# A helical minibinder for an ArsR family regulator

The target is an ArsR family transcriptional regulator from Faecalicoccus, or possibly one domain of it. Its binding site is a largely helical surface of aromatic and aliphatic side chains, interspersed with charged ones.

Target sequence: MSKVDNSLQEACKKRIEDLRKDFLSLRTVFLALGDETRQLILLTLLEQEPKELRVNELAQHTYLSRPDVSHHLQILKNAGLLELRKEGTKNYYSIKKETMIFYQMKEMFSKIECTIRDKQNQDQ

The binder has 63 residues and meets this surface with two helices joined by a loop.

Starting binder: MSLEEEFKEVFTEMVQKAIALLPKLMKGMTKEEQKEALEFAEKIKKRLDRFEKIFREYEEENQ

Computed backbone of the complex, before any changes:
Amino acid sequence: MSKVDNSLQEACKKRIEDLRKDFLSLRTVFLALGDETRQLILLTLLEQEPKELRVNELAQHTYLSRPDVSHHLQILKNAGLLELRKEGTKNYYSIKKETMIFYQMKEMFSKIECTIRDKQNQDQ
Amino acid sequence: MSLEEEFKEVFTEMVQKAIALLPKLMKGMTKEEQKEALEFAEKIKKRLDRFEKIFREYEEENQ
């Protein structure tokens, strides 16, 4: 067996393991963004920038109950999509300005492309 | 299409396709599956670029 064959197998294993790691780290983001109610909340926050919104304000814009909005905001914040600023007892939510999430998702798909292309070359 | 519909299409489709792709990458893919996956990845990367710009443009417009 050639060293080239072993090197390709080890590179493929590493790339697949990297893809699993990327998917697991991004799974929370995918689930947060895949919900229509959370999409509406994100769009509302974008429309209102630079104004940060409290739960009651978001409930008014979205026609959702305050507990429902609060639950969705926690999911979005845990996914790294929102900023929370506290002033005493008041919680203000906004879009996270320095998100790397879109870059990380694009990088994952670039790794998928590279893995497919490497297999195409190996099979020739 | 509306921005809300664009969000739904991109992220719902992306999650479903990504979940399906990982096992196929491990087992092997047909040439047709490889072509479909490459086309999907290119489509999704372009849409993610668009959303990244939308997030940044709202910030810039409000300064």
């Amino acid at each position: 067996m050639s060293k080239v064959d072993n090197s390709l197998q080890e590179a493929c294993k590493k790339r697949i393991e990297d893809l699993r790691k990327d998917f697991l780290s991004l799974r929370t983001v995918f689930l947060a963004l895949g919900d229509e109610t959370r999409q509406l909340i994100l769009l509302t926050l974008l429309e209102q920038e630079p104004k940060e919104l409290r739960v009651n304000e978001l409930a008014q814009h979205t026609y959702l109950s305050r507990p429902d909005v609060s639950h969705h905001l926690q999911i979005l914040k845990n996914a790294g999509l929102l900023e929370l600023r506290k002033e005493g007892t008041k919680n203000y939510y906004s879009i996270k300005k320095e998100t790397m999430i879109f870059y990380q998702m694009k990088e994952m798909f670039s790794k998928i492309e590279c893995t497919i292309r490497d297999k195409q070359n190996q099979d020739q | 299409m509306s921005l809300e519909e664009e969000f739904k299409e991109v992220f719902t489709e992306m999650v479903q396709k990504a979940i399906a792709l990982l096992p196929k990458l491990m087992k092997g893919m047909t040439k047709e599956e490889q072509k479909e996956a490459l086309e999907f990845a290119e489509k999704i990367k372009k849409r993610l670029d668009r959303f990244e710009k939308i997030f940044r443009e709202y910030e810039e417009e409000n300064q």

All structures and outcomes here are computed predictions, and none comes from an experiment. Each mutant is made from the current lead, initially the starting binder, and compared with it. Edits always refer to binder residues.

## The helix faces and their aromatic partners

A41V/E42K/E52Y is disfavored by the calculation. On binder helix 2, E52 lies against target F102 and forms a salt bridge with target K106, whereas tyrosine meets target M100 instead. Binder positions 41 and 42 also lose touch with target E113. The missing charge pair may contribute, although its effect is not isolated.

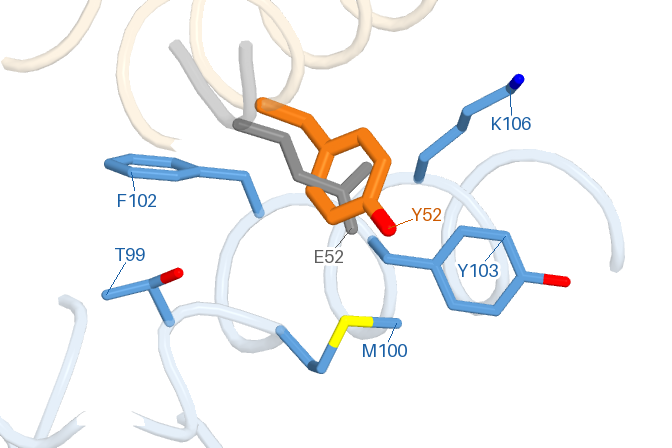
E52Y, with the old side chain in gray, the new one in orange, and target residues including M100, F102 and K106 in blue. Here and below, any dashes link polar atoms that lie close in one sampled model; only those that persist from model to model count as bonds in the text.

F40V/F55Y/Y58M is strongly disfavored. The smaller valine loses binder F40's contact with target F109, while tyrosine at 55 exchanges target F102 for T99. Methionine at 58 still reaches target L46, so poorer coverage of the target's phenylalanines is a plausible cause.

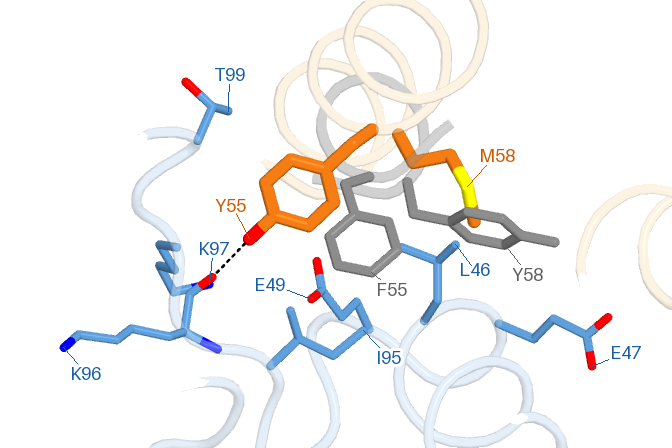
F55Y and Y58M near target L46, I95 and T99.

For F7M/V15W/F51Y, the calculation is strongly unfavorable. On binder helix 1, F7 rests against target Q39, L42 and L43, but methionine only grazes that patch. Tryptophan at 15 spreads beyond target F30 to F23, R27 and L31, while binder F11 and M14 lose target F102 and M105, respectively. Wider contact in one place can accompany losses elsewhere.

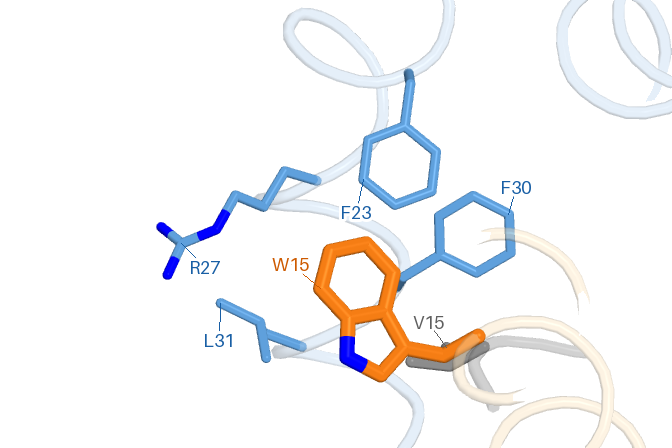
V15W among target F23, R27, F30 and L31.

E4Q/M14I/I19D is favored by the calculation and becomes the current lead. Aspartate at 19 keeps the contact with target F23 and adds a salt bridge to target R27. Glutamine at 4 gains a hydrogen bond to the backbone of target E36, and isoleucine at 14 retains target F30 and F109 while losing M105. The new polar pairings may explain the gain, but the edits share the credit.

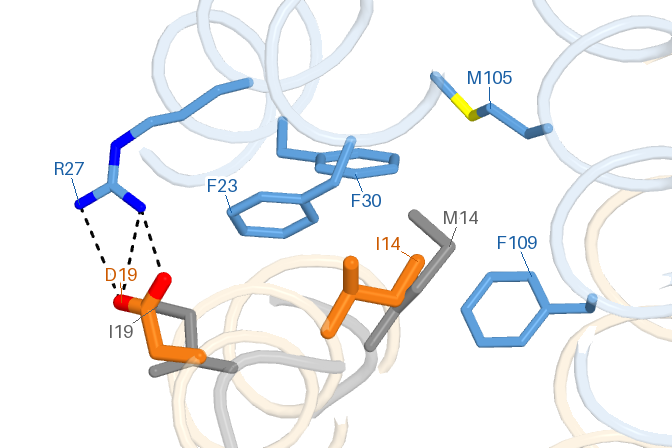
M14I and I19D beside target F23, R27, F30 and F109.

## The nonpolar core and its charged borders

The mutant L3I/K8E/F51R is strongly disfavored. It yields no reliable bound arrangement, so only the old contacts offer clues. Binder L3 meets target L43, binder K8 pairs with target E36, and binder F51 touches target F102. Placing like charges together, or a charge against a nonpolar ring, could be costly.

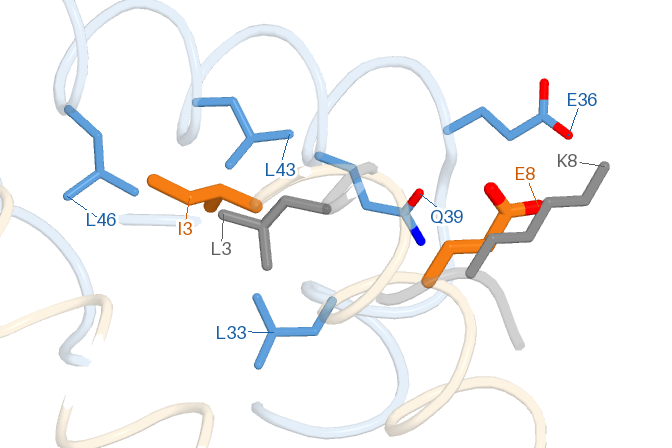
K8E and L3I, laid onto the current lead's pose, near target E36, Q39 and L43.

V15A/I44P/Y58L is also strongly disfavored. Binder V15 sits against target F30 and L31, whereas alanine only brushes target F30 and G34. Leucine at 58 keeps target L46 and trades K51 for E49. Proline at 44 still meets target F109, but lacks a backbone hydrogen bond donor and may strain helix 2.

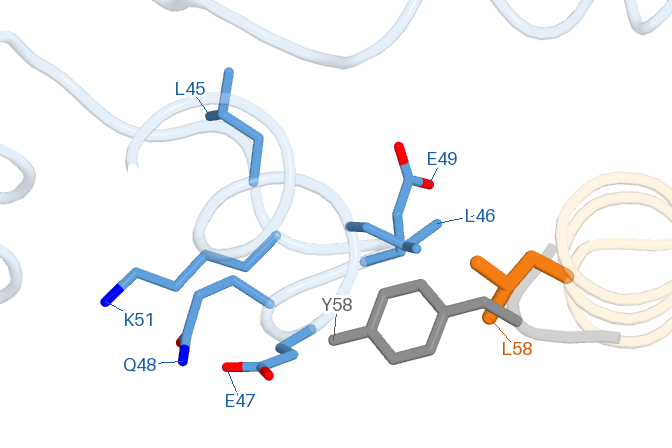
Y58L beside target L46, E49 and K51.

With F7E/Q34F/F40W, the design is heavily disfavored. Glutamate at 7 loses target L42 and brings charge to a partly nonpolar patch. Phenylalanine at 34 reaches target K119 and D123 but gives up the hydrogen bond to target Q120. Either change could hurt, as could the extra bulk at 40, although that tryptophan retains target F109.

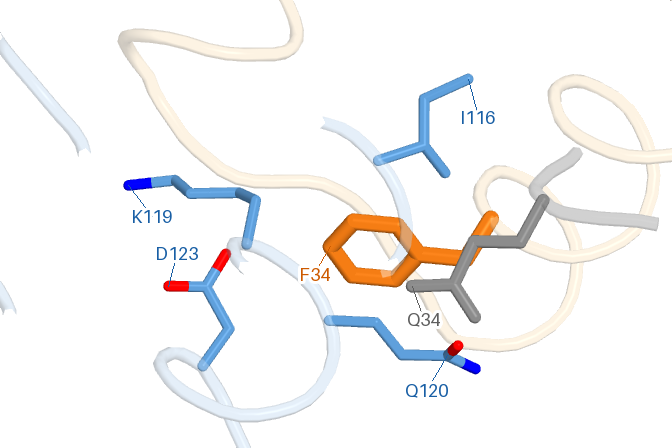
Q34F with target I116, K119, Q120 and D123.

F11R/D19S/E52I is disfavored by the calculation. Binder F11 nestles among target F30, L33 and M105, while arginine contacts target G34 instead. The edits at 19 and 52 remove salt bridges to target R27 and K106. New contacts with target Y103 apparently do not compensate.

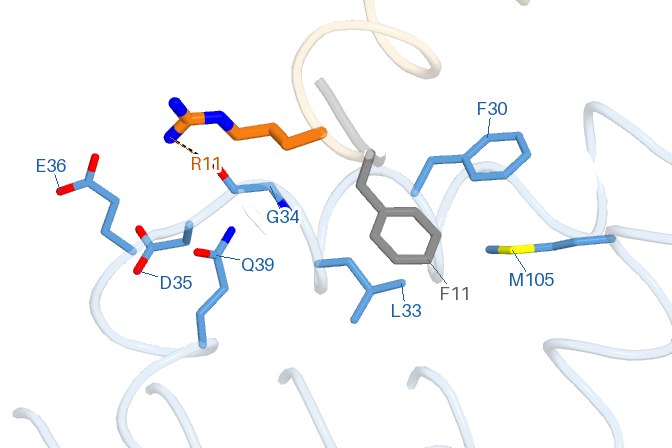
F11R near target F30, L33, G34 and M105.

K8I/I14W/L38F is strongly disfavored, and the binder cannot be placed with confidence. Isoleucine at 8 cannot form the salt bridge to target E36. The larger rings may also crowd the spaces that binder I14 fills beside target F30 and F109, and binder L38 beside target E113, I116 and R117.

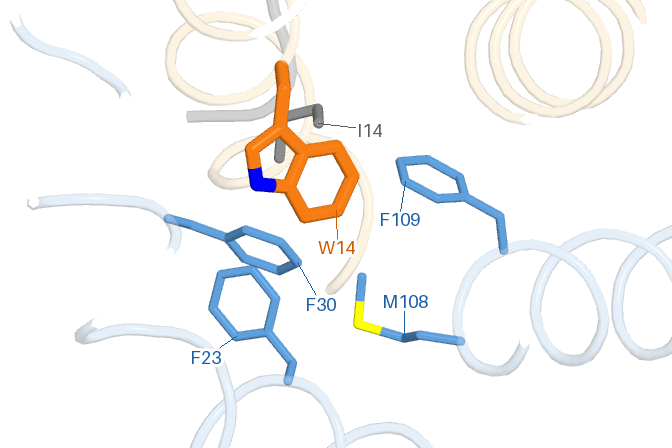
I14W with target F23, F30, M108 and F109.

Given L21P/L48F/F55W, the calculation strongly disfavors the mutant and leaves its position uncertain. In the current lead, binder L21 covers target I112, and binder L48 and F55 both adjoin target F102 amid other close neighbors. Proline may distort helix 1, and the bigger side chains may overfill their sites.

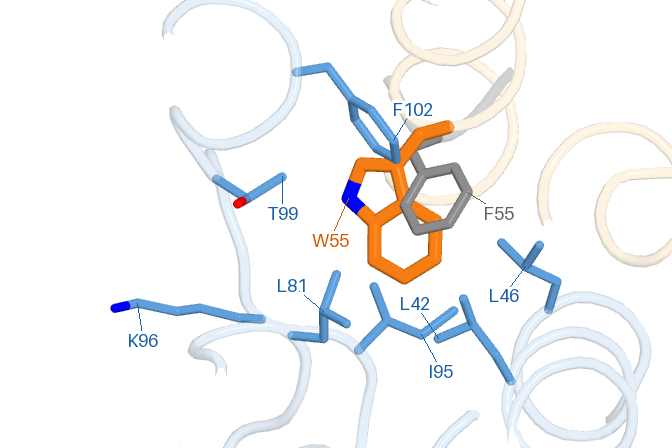
F55W, superimposed on the current lead's pose, among target L42, L46, I95 and F102.

## The tip of helix 2 and the adjoining core

A18T/Y58K/E59L is favored and is carried forward as the current lead. Binder E59 contacts target K97 and hydrogen bonds to the backbone of target E98. Leucine gives up that bond but adds target L46, E49 and I95. Threonine at 18 keeps target F23, and lysine at 58 keeps target L46. Broader nonpolar contact at 59 is a reasonable explanation, though that edit is not tested alone.

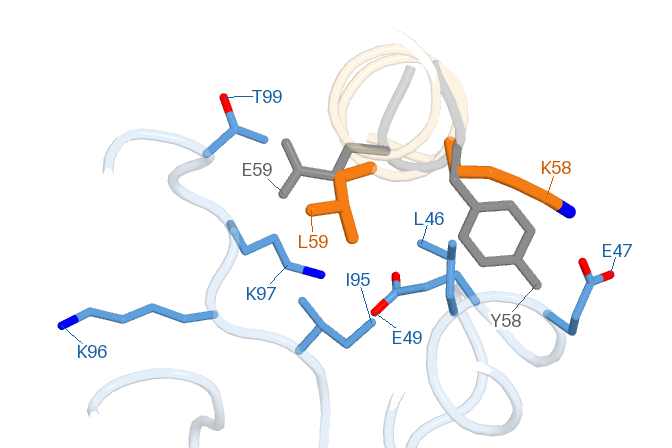
E59L and Y58K beside target L46, E49, I95 and K97.

F11L/L48M/D49A is strongly disfavored by the calculation. Leucine at 11 retains target L33 but loses F30 and M105, methionine at 48 loses target F102 and F109, and alanine at 49 removes a salt bridge to target K106. The first two edits preserve hydrophobicity, which suggests that shape matters too.

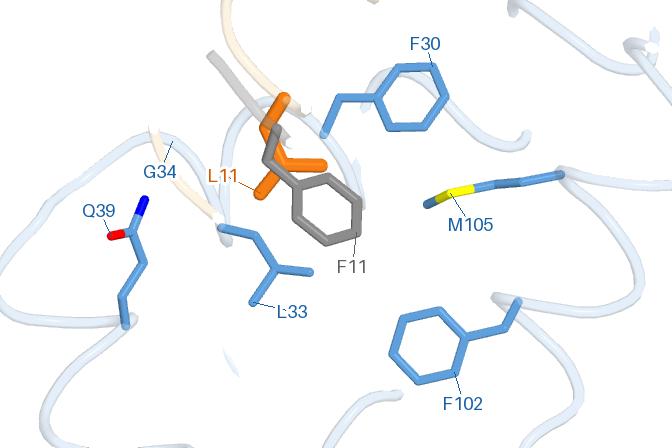
F11L near target F30, L33 and M105.

The combination F11W/Q34F/F55R is heavily disfavored. Arginine at 55 gains a salt bridge to target E49 and a hydrogen bond to the backbone of target K96, but leaves target L42, L43 and F102. Tryptophan at 11 keeps the old partners and adds target V29, while position 34 again loses its hydrogen bond. The polar gains seem insufficient to offset the losses.

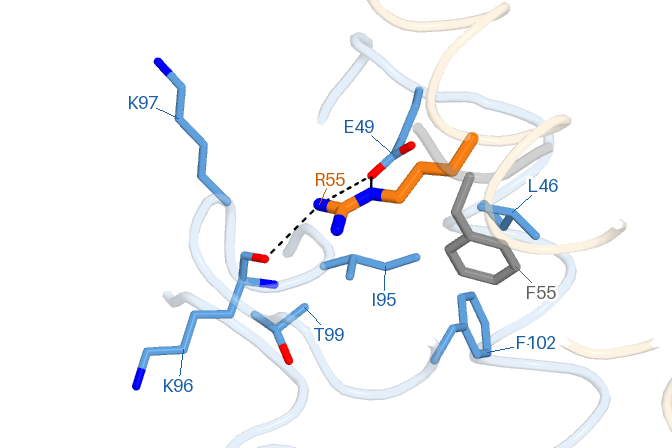
F55R among target L46, E49, I95, K96 and F102.

## The loop and the flanking helices

L22Q/M29N/F55M is disfavored by a wide margin. Glutamine at 22 loses target L19, asparagine in the binder loop loses target I116, and methionine at 55 keeps only target I95 and F102. Each edit reduces hydrophobic contact, a likely common cause.

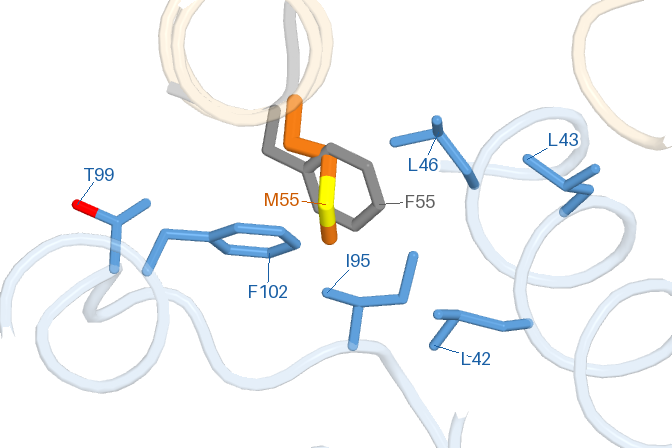
F55M with target L42, L43, L46, I95 and F102.

F7M/P23K/K45L is neither favored nor disfavored, so the current lead stays. Methionine at 7 loses target L42 and F102, and lysine at 23 approaches the like charge of target R20. Leucine at 45 gives up polar bonds to target S110 and E113 but lies along target K106, F109 and S110. Other shifts may compensate: binder T18 reaches target F109, and binder D19 switches from target R27 to R20. F7M is thus tolerated in this combination.

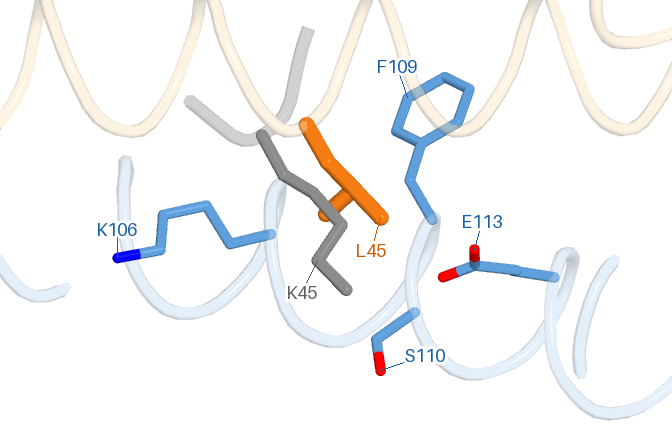
K45L beside target K106, F109, S110 and E113.

T12Q/E42Q/R56K leaves the prediction about level and is not carried forward. The new side chains only skim the target, position 12 near G34, position 42 near E113 and R117, and position 56 near T99. The old ones make little or no contact, which probably explains the indifference.

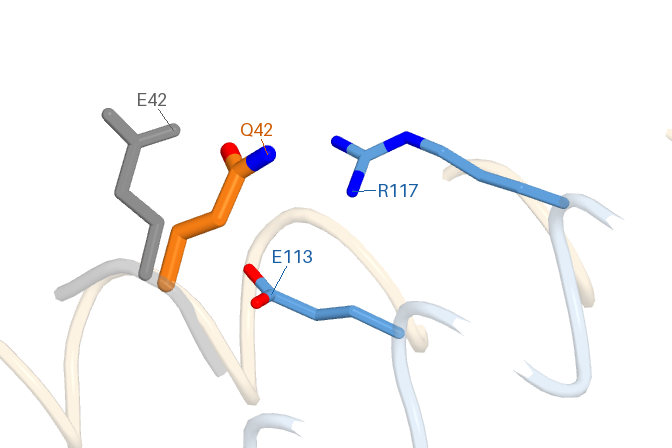
E42Q near target E113 and R117.

F11Y/L38M/I44L is strongly disfavored by the calculation. Tyrosine at 11 hydrogen bonds to the backbone of target F30 and trades target M105 for G34, while binder D19 loses its salt bridge to target R27. Binder positions 38 and 44 keep their partners. The hydroxyl may shift helix 1, but these contacts do not fully explain so large a penalty.

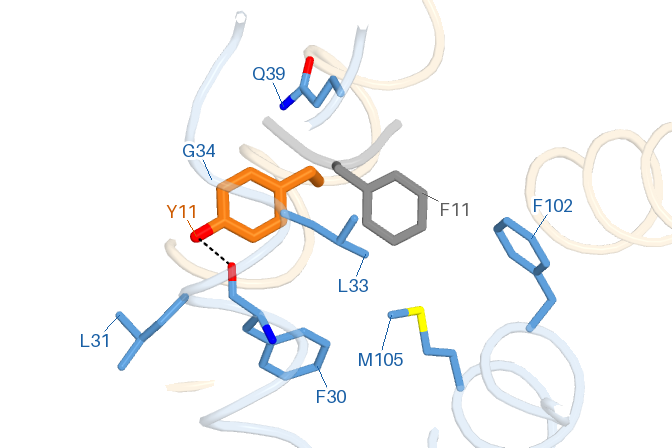
F11Y among target F30, L33, G34 and M105.

## The whole interface

The best design carries E4Q/M14I/A18T/I19D/Y58K/E59L. The calculation strongly favors it over the starting binder and predicts its interface with confidence.

Final binder: MSLQEEFKEVFTEIVQKTDALLPKLMKGMTKEEQKEALEFAEKIKKRLDRFEKIFREKLEENQ

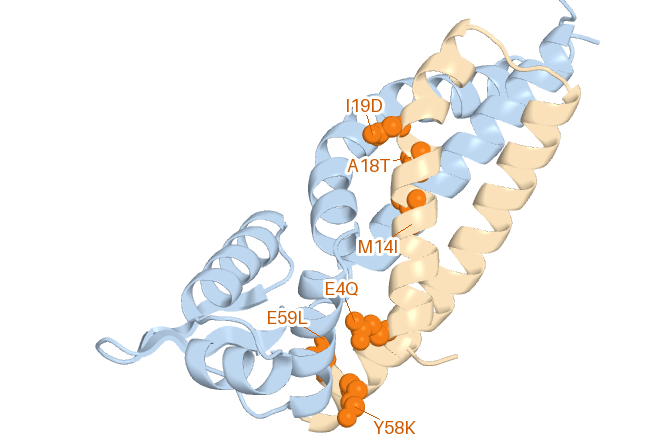
The final complex, with the target in pale blue, the binder in pale orange, and side chains that differ from the start as orange spheres.

The predictions favor a closely fitted hydrophobic face across both binder helices. Binder F11, I14 and V15 gather around target F30, while binder F40, I44 and L48 cover target F109. Binder F55 spans target L42, L43, L46, I95 and F102, with leucine at 59 extending that patch. Near the loop, binder L22 meets target L19, and binder M29 and L38 meet target I116. Every mutant replacing phenylalanine at 11 or 55 is disfavored, although each carries other edits too.

Around this face, the favored designs keep complementary polar partners: binder K8 with target E36, binder D19 with target R27, binder Q34 with target Q120, and binder E52 with target K106. Binder positions 12, 42 and 56 accept conservative polar changes, and leucine at 45 is tolerated in one combination. The predictions argue against proline within the helices, new charges in the core, and changes in size that crowd or uncover the target's nonpolar patches, even when they add a hydrogen bond or salt bridge.